Side-chain substitutions in a helical minibinder directed at a bacterial transcriptional regulator

The surface covered by the binder lay on a transcriptional regulator from Bacteroidota, of which the sequence studied may represent a single domain. It was largely helical, with nonpolar side chains set among serines and charged residues. The binder, a miniprotein of 63 residues, rested its first two helices against it. All structures, and the effect of every sequence change, were computed rather than measured.

Target sequence: MNTSHKPRTMTSTDNHRSCFDWGSNMQVIRKRNGEIAMTKSELVRFFGVTWRKLNYRLQTIMKSSNLHPDERCAGEEPVFINGQLKGYAPLYPLSIIIALSFLLSSTEAYLFRKYISRKLQTEAAIVTPIFLLGNTKN

Starting binder sequence: QQSEIEKIIAIMVRALIEAVKKGDANALERLKELLKMLSKLPKEVAEDAIEAIERALKEVEKQ

Modelled complex:
């Protein structure tokens, strides 16, 4: 029997990737502690749009940008049905997710853009003072 | 860090400009929203993106 590798399942709490979801009062939350990477199915649910609308806007992003391969996709995630590997779902990185939110008209996309605006202002300000003050984290 | 923030901004700007060139009225409004957001960021992070958006908006006005 060849049991050289055990793939992670969708039910595991050890998933390294993070995704956005909706918390109480429609605030954006980040699930798990990894890098942001979301499947197309997760994006359809999160933004509250149709699969076809998401695909159309995703194609707009892919055609309108000279993206390196790692900017187009954050890897892939195995898909299991009844414990059997069915295939792999592409994962989309934060940059693509944010670009999608600006091309979508849903309430969820609007709320996400507001969340991102606040995060970018905070992160840009923090990074700038840290460099100016010479602080480092070990 | 700043490079990652700049990369995110560049992708947003390029995708929105393309959609505006195709006549997407919603994308035009999103581009104006993005311009407002960028004005709140440090200049060295947002300057190139602001110029790109302003050029694109002027091109739309020539139609």
């Amino acid at each position: 029997m060849n049991t050289s590798h055990k793939p992670r399942t969708m039910t595991s709490t050890d998933n390294h990737r993070s995704c956005f979801d909706w918390g109480s009062n429609m605030q954006v939350i980040r699930k798990r502690n990894g890098e942001i990477a979301m499947t197309k199915s997760e994006l359809v649910r999160f933004f509250g749009v149709t699969w076809r609308k998401l695909n159309y806007r995703l194609q707009t992003i892919m055609k309108s940008s000279n993206l390196h391969p790692d900017e187009r996709c954050a890897g892939e995630e195995p898909v299991f049905i009844n414990g059997q590997l069915k295939g792999y779902a592409p994962l989309y990185p934060l940059s693509i997710i944010i670009a999608l939110s600006f091309l979508l008209s849903s309430t969820e996309a609007y709320l996400f853009r507001k969340y991102i605006s606040r995060k970018l202002q905070t992160e840009a300000a923090i990074v700038t003072p840290i460099f100016l003050l010479g602080n480092t984290k070990n | 860090q700043q490079s990652e923030i700049e990369k995110i901004i560049a992708i947003m700007v390029r995708a929105l400009i393309e959609a505006v060139k195709k006549g997407d009225a919603n994308a035009l409004e999103r581009l104006k929203e993005l311009l407002k957001m960028l004005s709140k960021l440090p200049k060295e992070v947002a300057e190139d993106a602001i110029e790109a958006i302003e050029r694109a908006l002027k091109e739309v006005e020539k139609q």

In the starting model, the binder's first helix ran across target Ile61, Leu67, Ile98, Ala99, Phe102 and Leu103, while its second helix and the following loop extended from Phe102 to Ala124. Binder Lys7, Asp24 and Glu33 formed salt bridges with target Glu71, Arg57 and Arg113, respectively. Each mutant carried one substitution in the binder and was compared with the best design so far, from which it was made.

The first mutant changed lysine 22 to arginine in the first helix, where the lysine had made no consistent contact with the target. Following this substitution, predicted binding was enhanced, and Arg22 was carried forward. The arginine formed a hydrogen bond with target Thr60, perhaps because its longer side chain and broad guanidinium group reached the hydroxyl more readily.

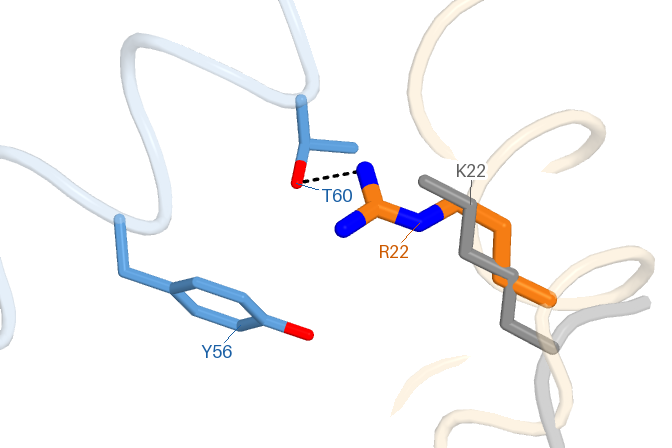
Lysine 22 to arginine beside target Tyr56 and Thr60, with the old side chain in gray, the new one in orange and target residues in blue. In every panel, a dashed line is a polar contact in that particular model; some don't hold up in repeat predictions, and the text doesn't count them.

Glutamate 18, which only grazed target Ser64 from the same helix, was then changed to asparagine. This binder was a weaker predicted hit than the best design so far and was set aside. Asn18 lay against Ser64 and hydrogen-bonded to its backbone, but binder Asn26 lost a hydrogen bond to target Ser105. The local gain may not have repaid that loss, and asparagine is also a poorer helix former than glutamate.

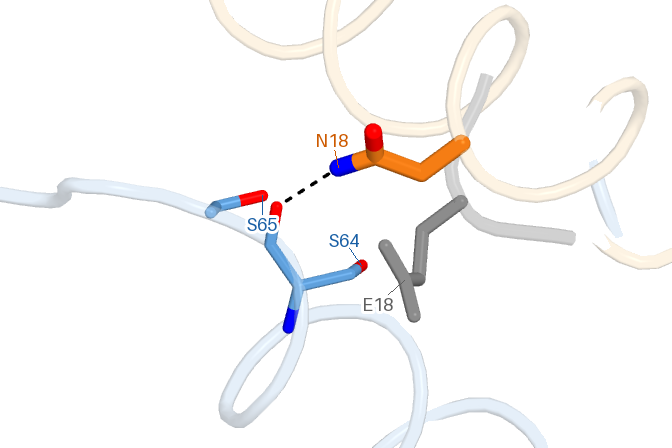
Glutamate 18 to asparagine, with target Ser64 and Ser65.

Another mutant changed arginine 14 to glutamate. The arginine, also in the first helix, had brushed target residues Ser64 through Leu67, as well as Glu71. The computed consequence for complex formation was a loss. Glu14 nevertheless hydrogen-bonded to target Ser64, Ser65 and Asn66, and binder Ala10 and Ile11 gained contact with Asn66, although binder Leu41 left target Gln121. Placing a negative charge near Glu71 may have cost more than the new bonds returned.

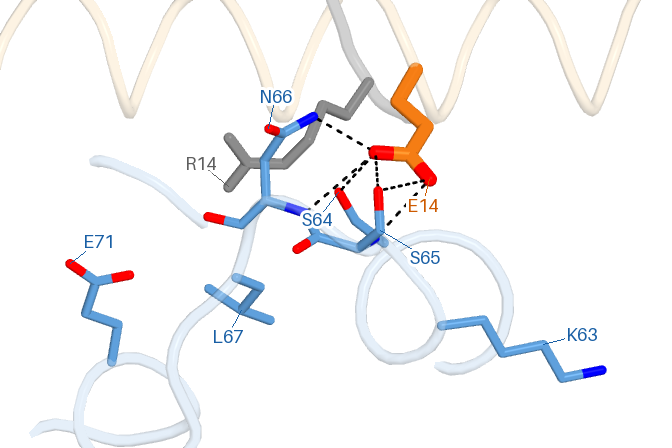
Arginine 14 to glutamate, with target Ser64, Ser65, Asn66 and Glu71.

The substitution of methionine 12 to valine altered a first-helix residue that sat against target Ile98, Ala99 and Phe102. I read the prediction as a large gain for binding, and this mutant became the best design so far. Valine kept the same partners, while binder Arg30 gained hydrogen bonds to the backbone of target Phe102 and Leu104, and binder Arg14 met target Ser64. Binder Glu33 and Met37 lost contact with target Phe102 and Leu120, respectively. The compact side chain probably let the helices settle more favorably on the nonpolar patch.

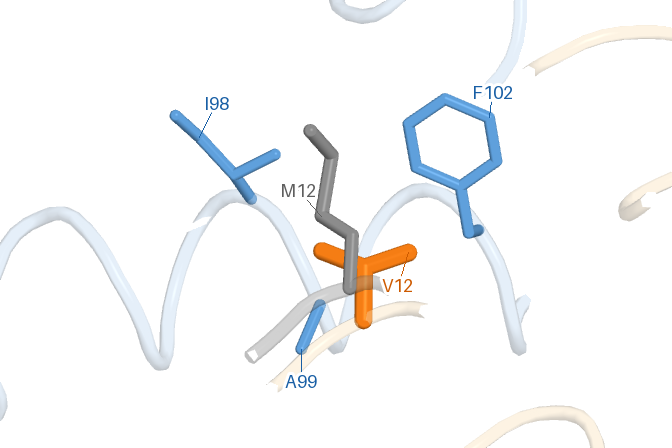
Methionine 12 to valine, with target Ile98, Ala99 and Phe102.

In the second helix, alanine 27, which had no regular partner on the target, was changed to isoleucine. Against the target, the Ile27 form was predicted to perform worse than the best design so far. It reached target Leu103, and binder Ile8 and Ile11 picked up target Leu94 and Glu71. However, hydrogen bonds from the binder's Ala15 backbone to target Ser64 and from binder Arg30 to target Ser105 disappeared, suggesting that the added bulk had shifted the binder.

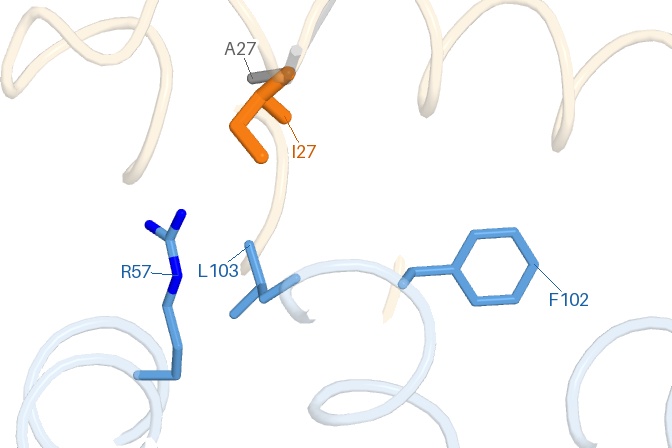
Alanine 27 to isoleucine, with target Arg57, Phe102 and Leu103.

Glutamate 18 to asparagine was tested again in the Val12 background, where the glutamate rested on target Thr60 and Ser64. After this change, modelled binding was reduced. Asparagine retained both partners, but binder Arg14 and Arg22 no longer packed against target Ser64 and Thr60, respectively, and the bond from binder Arg30 to target Ser105 was lost. The cost again seemed to arise away from the substituted residue.

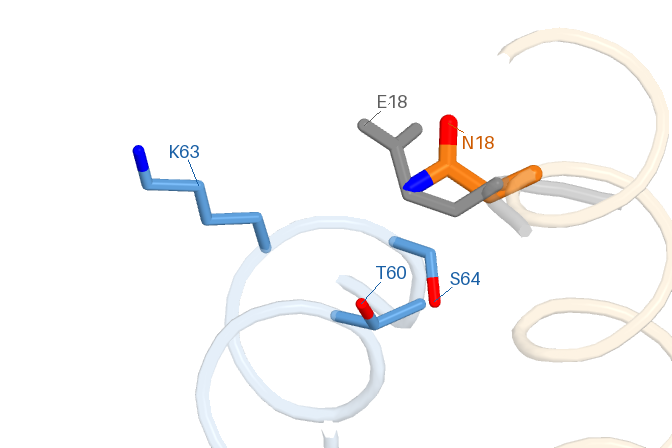
Glutamate 18 to asparagine in the Val12 background, with target Thr60, Lys63 and Ser64.

The next mutant reverted arginine 22 to lysine. The arginine had leaned on and hydrogen-bonded to target Thr60, close to the like charge of target Lys63. The reverted binder was computed to be a comparable hit, and Arg22 was retained. Lysine now made the Thr60 hydrogen bond itself, which suggested that arginine's earlier advantage depended on the surrounding interface.

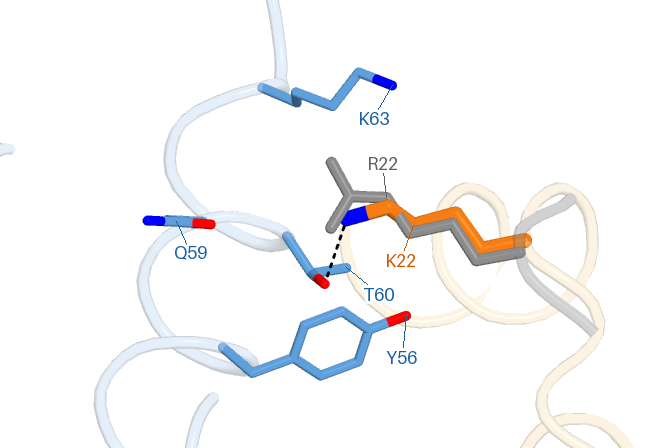
Arginine 22 to lysine, with target Thr60 and Lys63.

Arginine 30 in the second helix was changed to phenylalanine. It had hydrogen-bonded to target Ser105 and to the backbone of Phe102 and Leu104, and had lain against Phe102 and the similarly charged Arg113. For formation of the complex, the predicted result was a loss. The ring touched target Phe102 through Ser105 and Arg113 but could make none of those hydrogen bonds, and binder Arg22 lost its packing on target Thr60. Exposed backbone carbonyls at this helix end apparently suited a hydrogen-bond donor, even one near another positive charge.

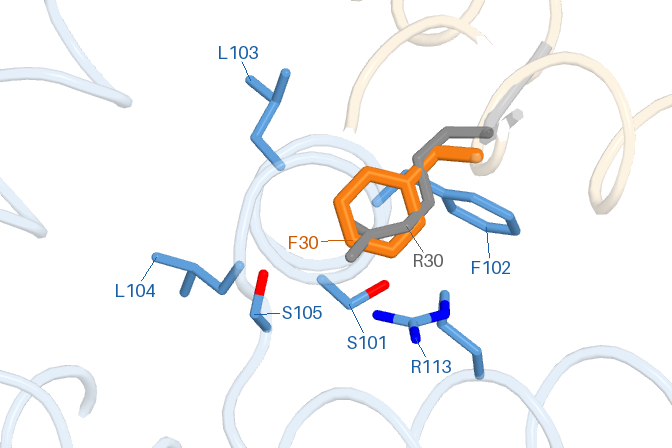
Arginine 30 to phenylalanine, with target Phe102, Leu104, Ser105 and Arg113.

Further along that helix, methionine 37, which contacted target Phe102 and Ser117, was changed to glutamine. In my view, the computed outcome was a loss for binding. Gln37 hydrogen-bonded to target Ser117 and Gln121 but gave up Phe102, and binder Glu33 no longer packed against target Arg113. Nonpolar cover for the aromatic ring was probably worth more than bonds to polar groups that water could also satisfy.

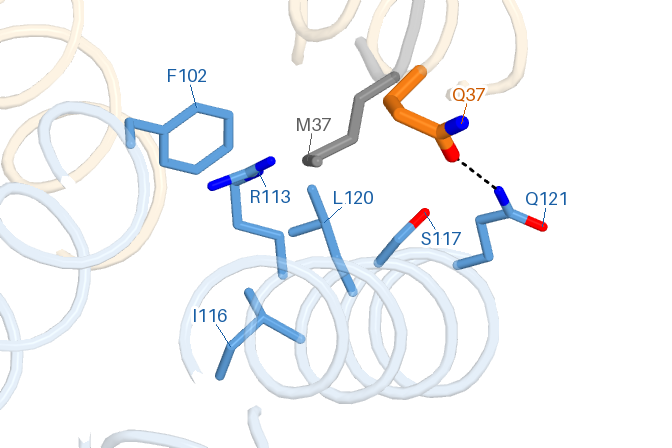
Methionine 37 to glutamine, with target Phe102, Ser117 and Gln121.

The substitution of proline 42 to methionine fell in the loop after the second helix, where the proline touched target Ala124. The Met42 form was expected to perform far worse than the best design so far. Methionine found no lasting partner, binder Leu41 lost both target Leu120 and Gln121, and binder Arg22 ceased to pack on target Thr60. Proline restricts the backbone, and it may have held the loop in a shape that presented Leu41 to the target.

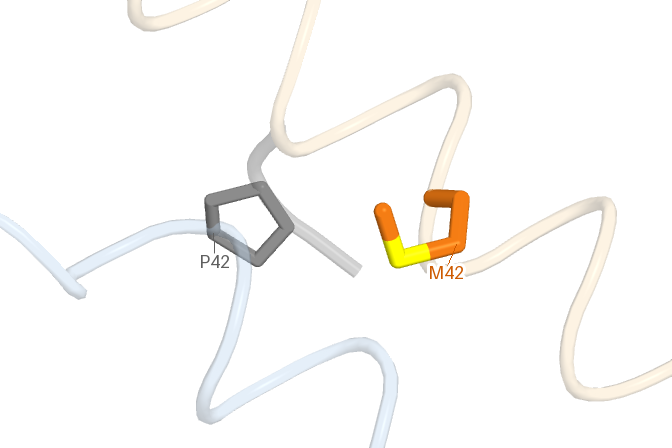
Proline 42 to methionine, with the old binder laid onto the new pose and no target residue near enough to be drawn.

Glutamate 44, a third-helix residue without a persistent target contact, was changed to alanine. With this substitution, predicted binding was essentially unaltered, and the glutamate was kept. Alanine likewise made no stable contact, as would be expected of a position outside the interface.

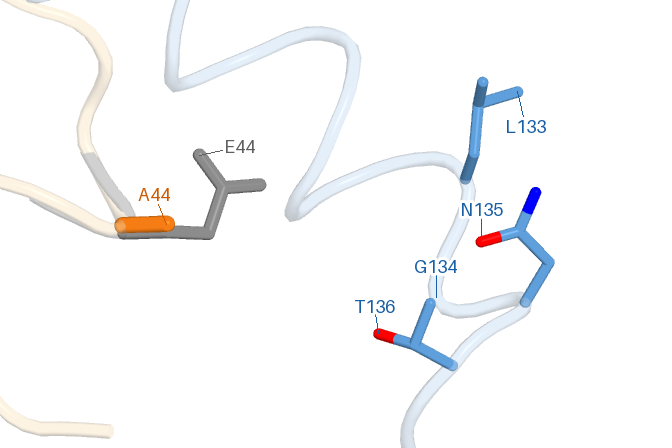
Glutamate 44 to alanine, with target Leu133, Gly134, Asn135 and Thr136.

In the first helix, alanine 15 was changed to valine. The alanine had touched target Ile61, and its backbone had hydrogen-bonded to target Ser64. This binder was a stronger predicted hit and became the best design so far. Val15 no longer made that bond but reached target Ala99 and Leu103 in addition to Ile61, probably filling nonpolar space that a methyl group had left empty. Nearby contacts were rearranged: binder Ile8 exchanged target Ile98 for Leu94, binder Ile11 exchanged target Leu67 for Glu71 and Ser95, and binder Ile5 left target Leu120.

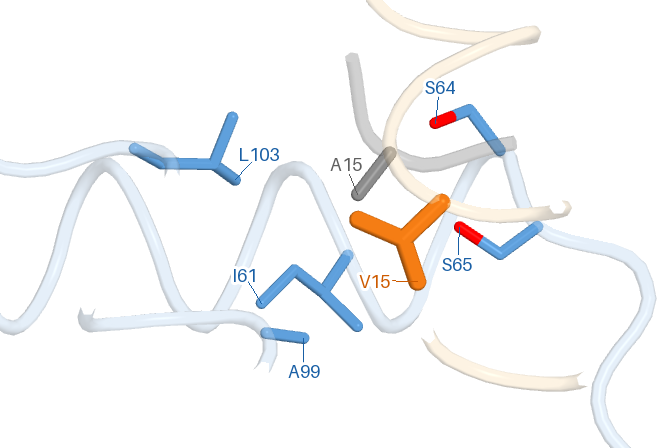
Alanine 15 to valine, with target Ile61, Ala99 and Leu103.

A further mutant changed glutamate 18 to histidine, the glutamate now only skimming target Ser64 and Ser65. The modelled effect on complex formation was negligible, and the substitution was not adopted. His18 rested on Ser64 and hydrogen-bonded to its backbone, but such a bond at the rim of the interface presumably offered little over one with water.

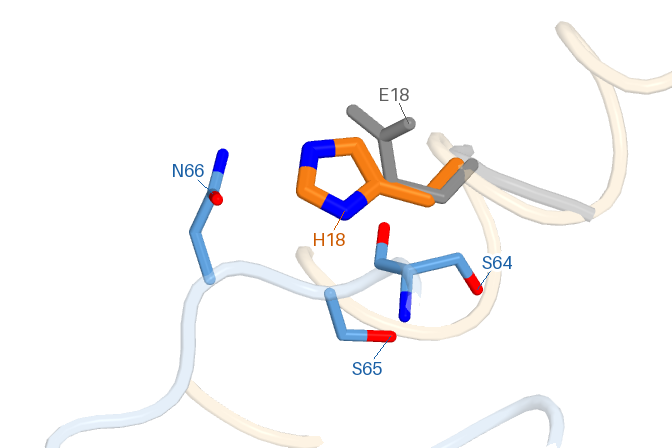
Glutamate 18 to histidine, with target Ser64, Ser65 and Asn66.

Leucine 16, which met target Phe102 from the first helix, was changed to isoleucine. I took the prediction to be neutral for binding, and leucine remained. Ile16 touched target Leu103 as well as Phe102, and binder Arg22 regained packing on target Thr60, but binder Arg30 lost its hydrogen bonds to the target backbone. These changes may have offset one another.

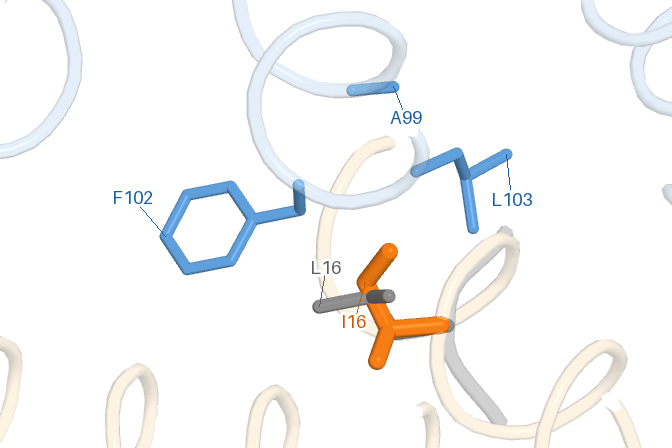
Leucine 16 to isoleucine, with target Ala99, Phe102 and Leu103.

One turn further along, alanine 19, in marginal contact with target Leu103, was changed to leucine. The Leu19 form fared worse in the prediction than the best design so far. It packed against target Thr60 and Leu103, but binder Val15 lost target Ala99 and binder Arg30 lost its bonds to the target backbone. As at position 27, a larger residue beside Leu103 appeared to displace more useful contacts.

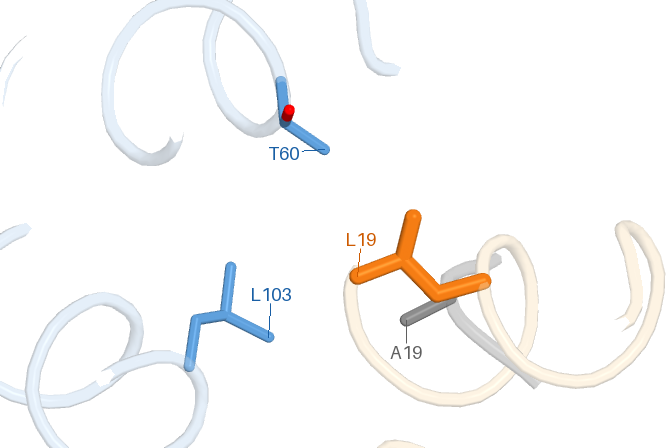
Alanine 19 to leucine, with target Thr60 and Leu103.

Leucine 16, still lying against target Phe102, was also changed to valine. Computed binding was about the same afterward, and the substitution was not kept. Val16 preserved the Phe102 contact, binder Ile11 reached target Leu67, and binder Glu18 hydrogen-bonded to target Ser64, whereas binder Arg30 lost its backbone bonds and its packing on target Arg113. The position seemed to tolerate branched aliphatic side chains of differing size.

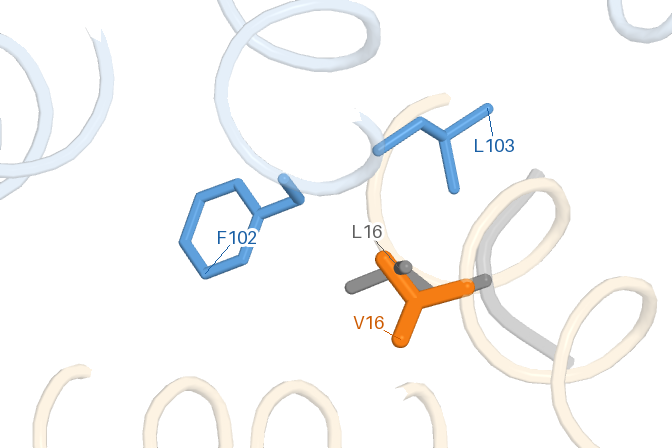
Leucine 16 to valine, with target Phe102 and Leu103.

Glutamate 18 to asparagine was then examined in the Val15 background, where the glutamate scarcely reached target Ser64 and Ser65. This binder was predicted to be a hit comparable to the best design so far, and Glu18 stayed. Asn18 hydrogen-bonded to the Ser64 backbone, this time with no losses elsewhere. Its earlier penalty thus appeared to depend on context, although it brought no benefit in any background.

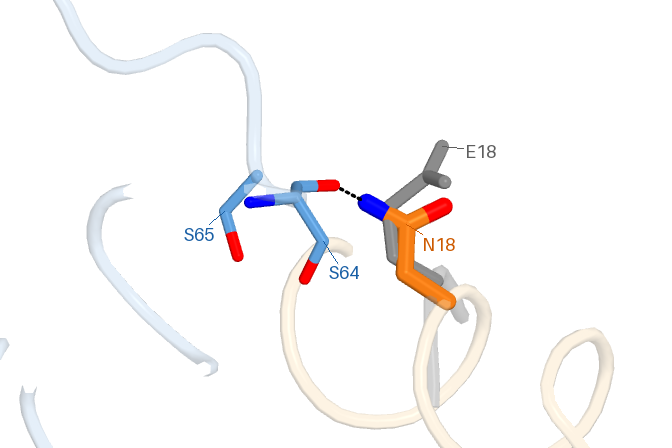
Glutamate 18 to asparagine in the Val15 background, with target Ser64 and Ser65.

The best design overall combined lysine 22 to arginine, methionine 12 to valine and alanine 15 to valine. It was predicted to bind far better than the starting design, and its interface was modelled with confidence. In this model, binder Arg14 formed a salt bridge with target Glu71, and binder Arg22 hydrogen-bonded to target Ser64 rather than Thr60.

Final binder sequence: QQSEIEKIIAIVVRVLIEAVKRGDANALERLKELLKMLSKLPKEVAEDAIEAIERALKEVEKQ

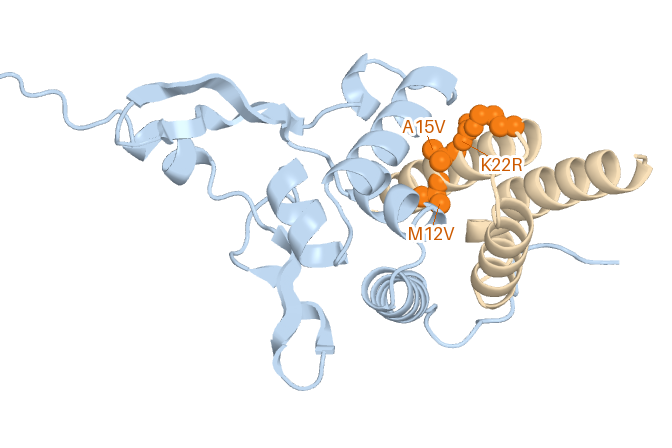
The whole final complex, with the target in pale blue, the binder in pale orange and the side chains that differ from the start as orange spheres.

Taken together, the predictions favored compact nonpolar side chains over the target patch formed by Ile61, Ile98, Ala99, Phe102 and Leu103. Valine suited binder positions 12 and 15, while leucine, isoleucine or valine served at 16. Target Phe102 was further covered by binder Leu34 and Met37, with methionine preferred to glutamine. Binder Pro42 appeared to secure the far end of the interface, where its neighbor Leu41 met target Leu120 and Gln121.

Around this core, the predictions favored arginine at binder position 30 as a donor to the target backbone, arginine over glutamate at 14 near target Glu71, and a long basic residue at 22. The salt bridges of binder Asp24 and Glu33 were present in both the starting and final models but went untested, and the changes tried at 18 and 44 offered no gain. The models argued against bulky residues at 19 and 27, against replacing the loop proline, and against adding contacts at the rim at the expense of those already in place.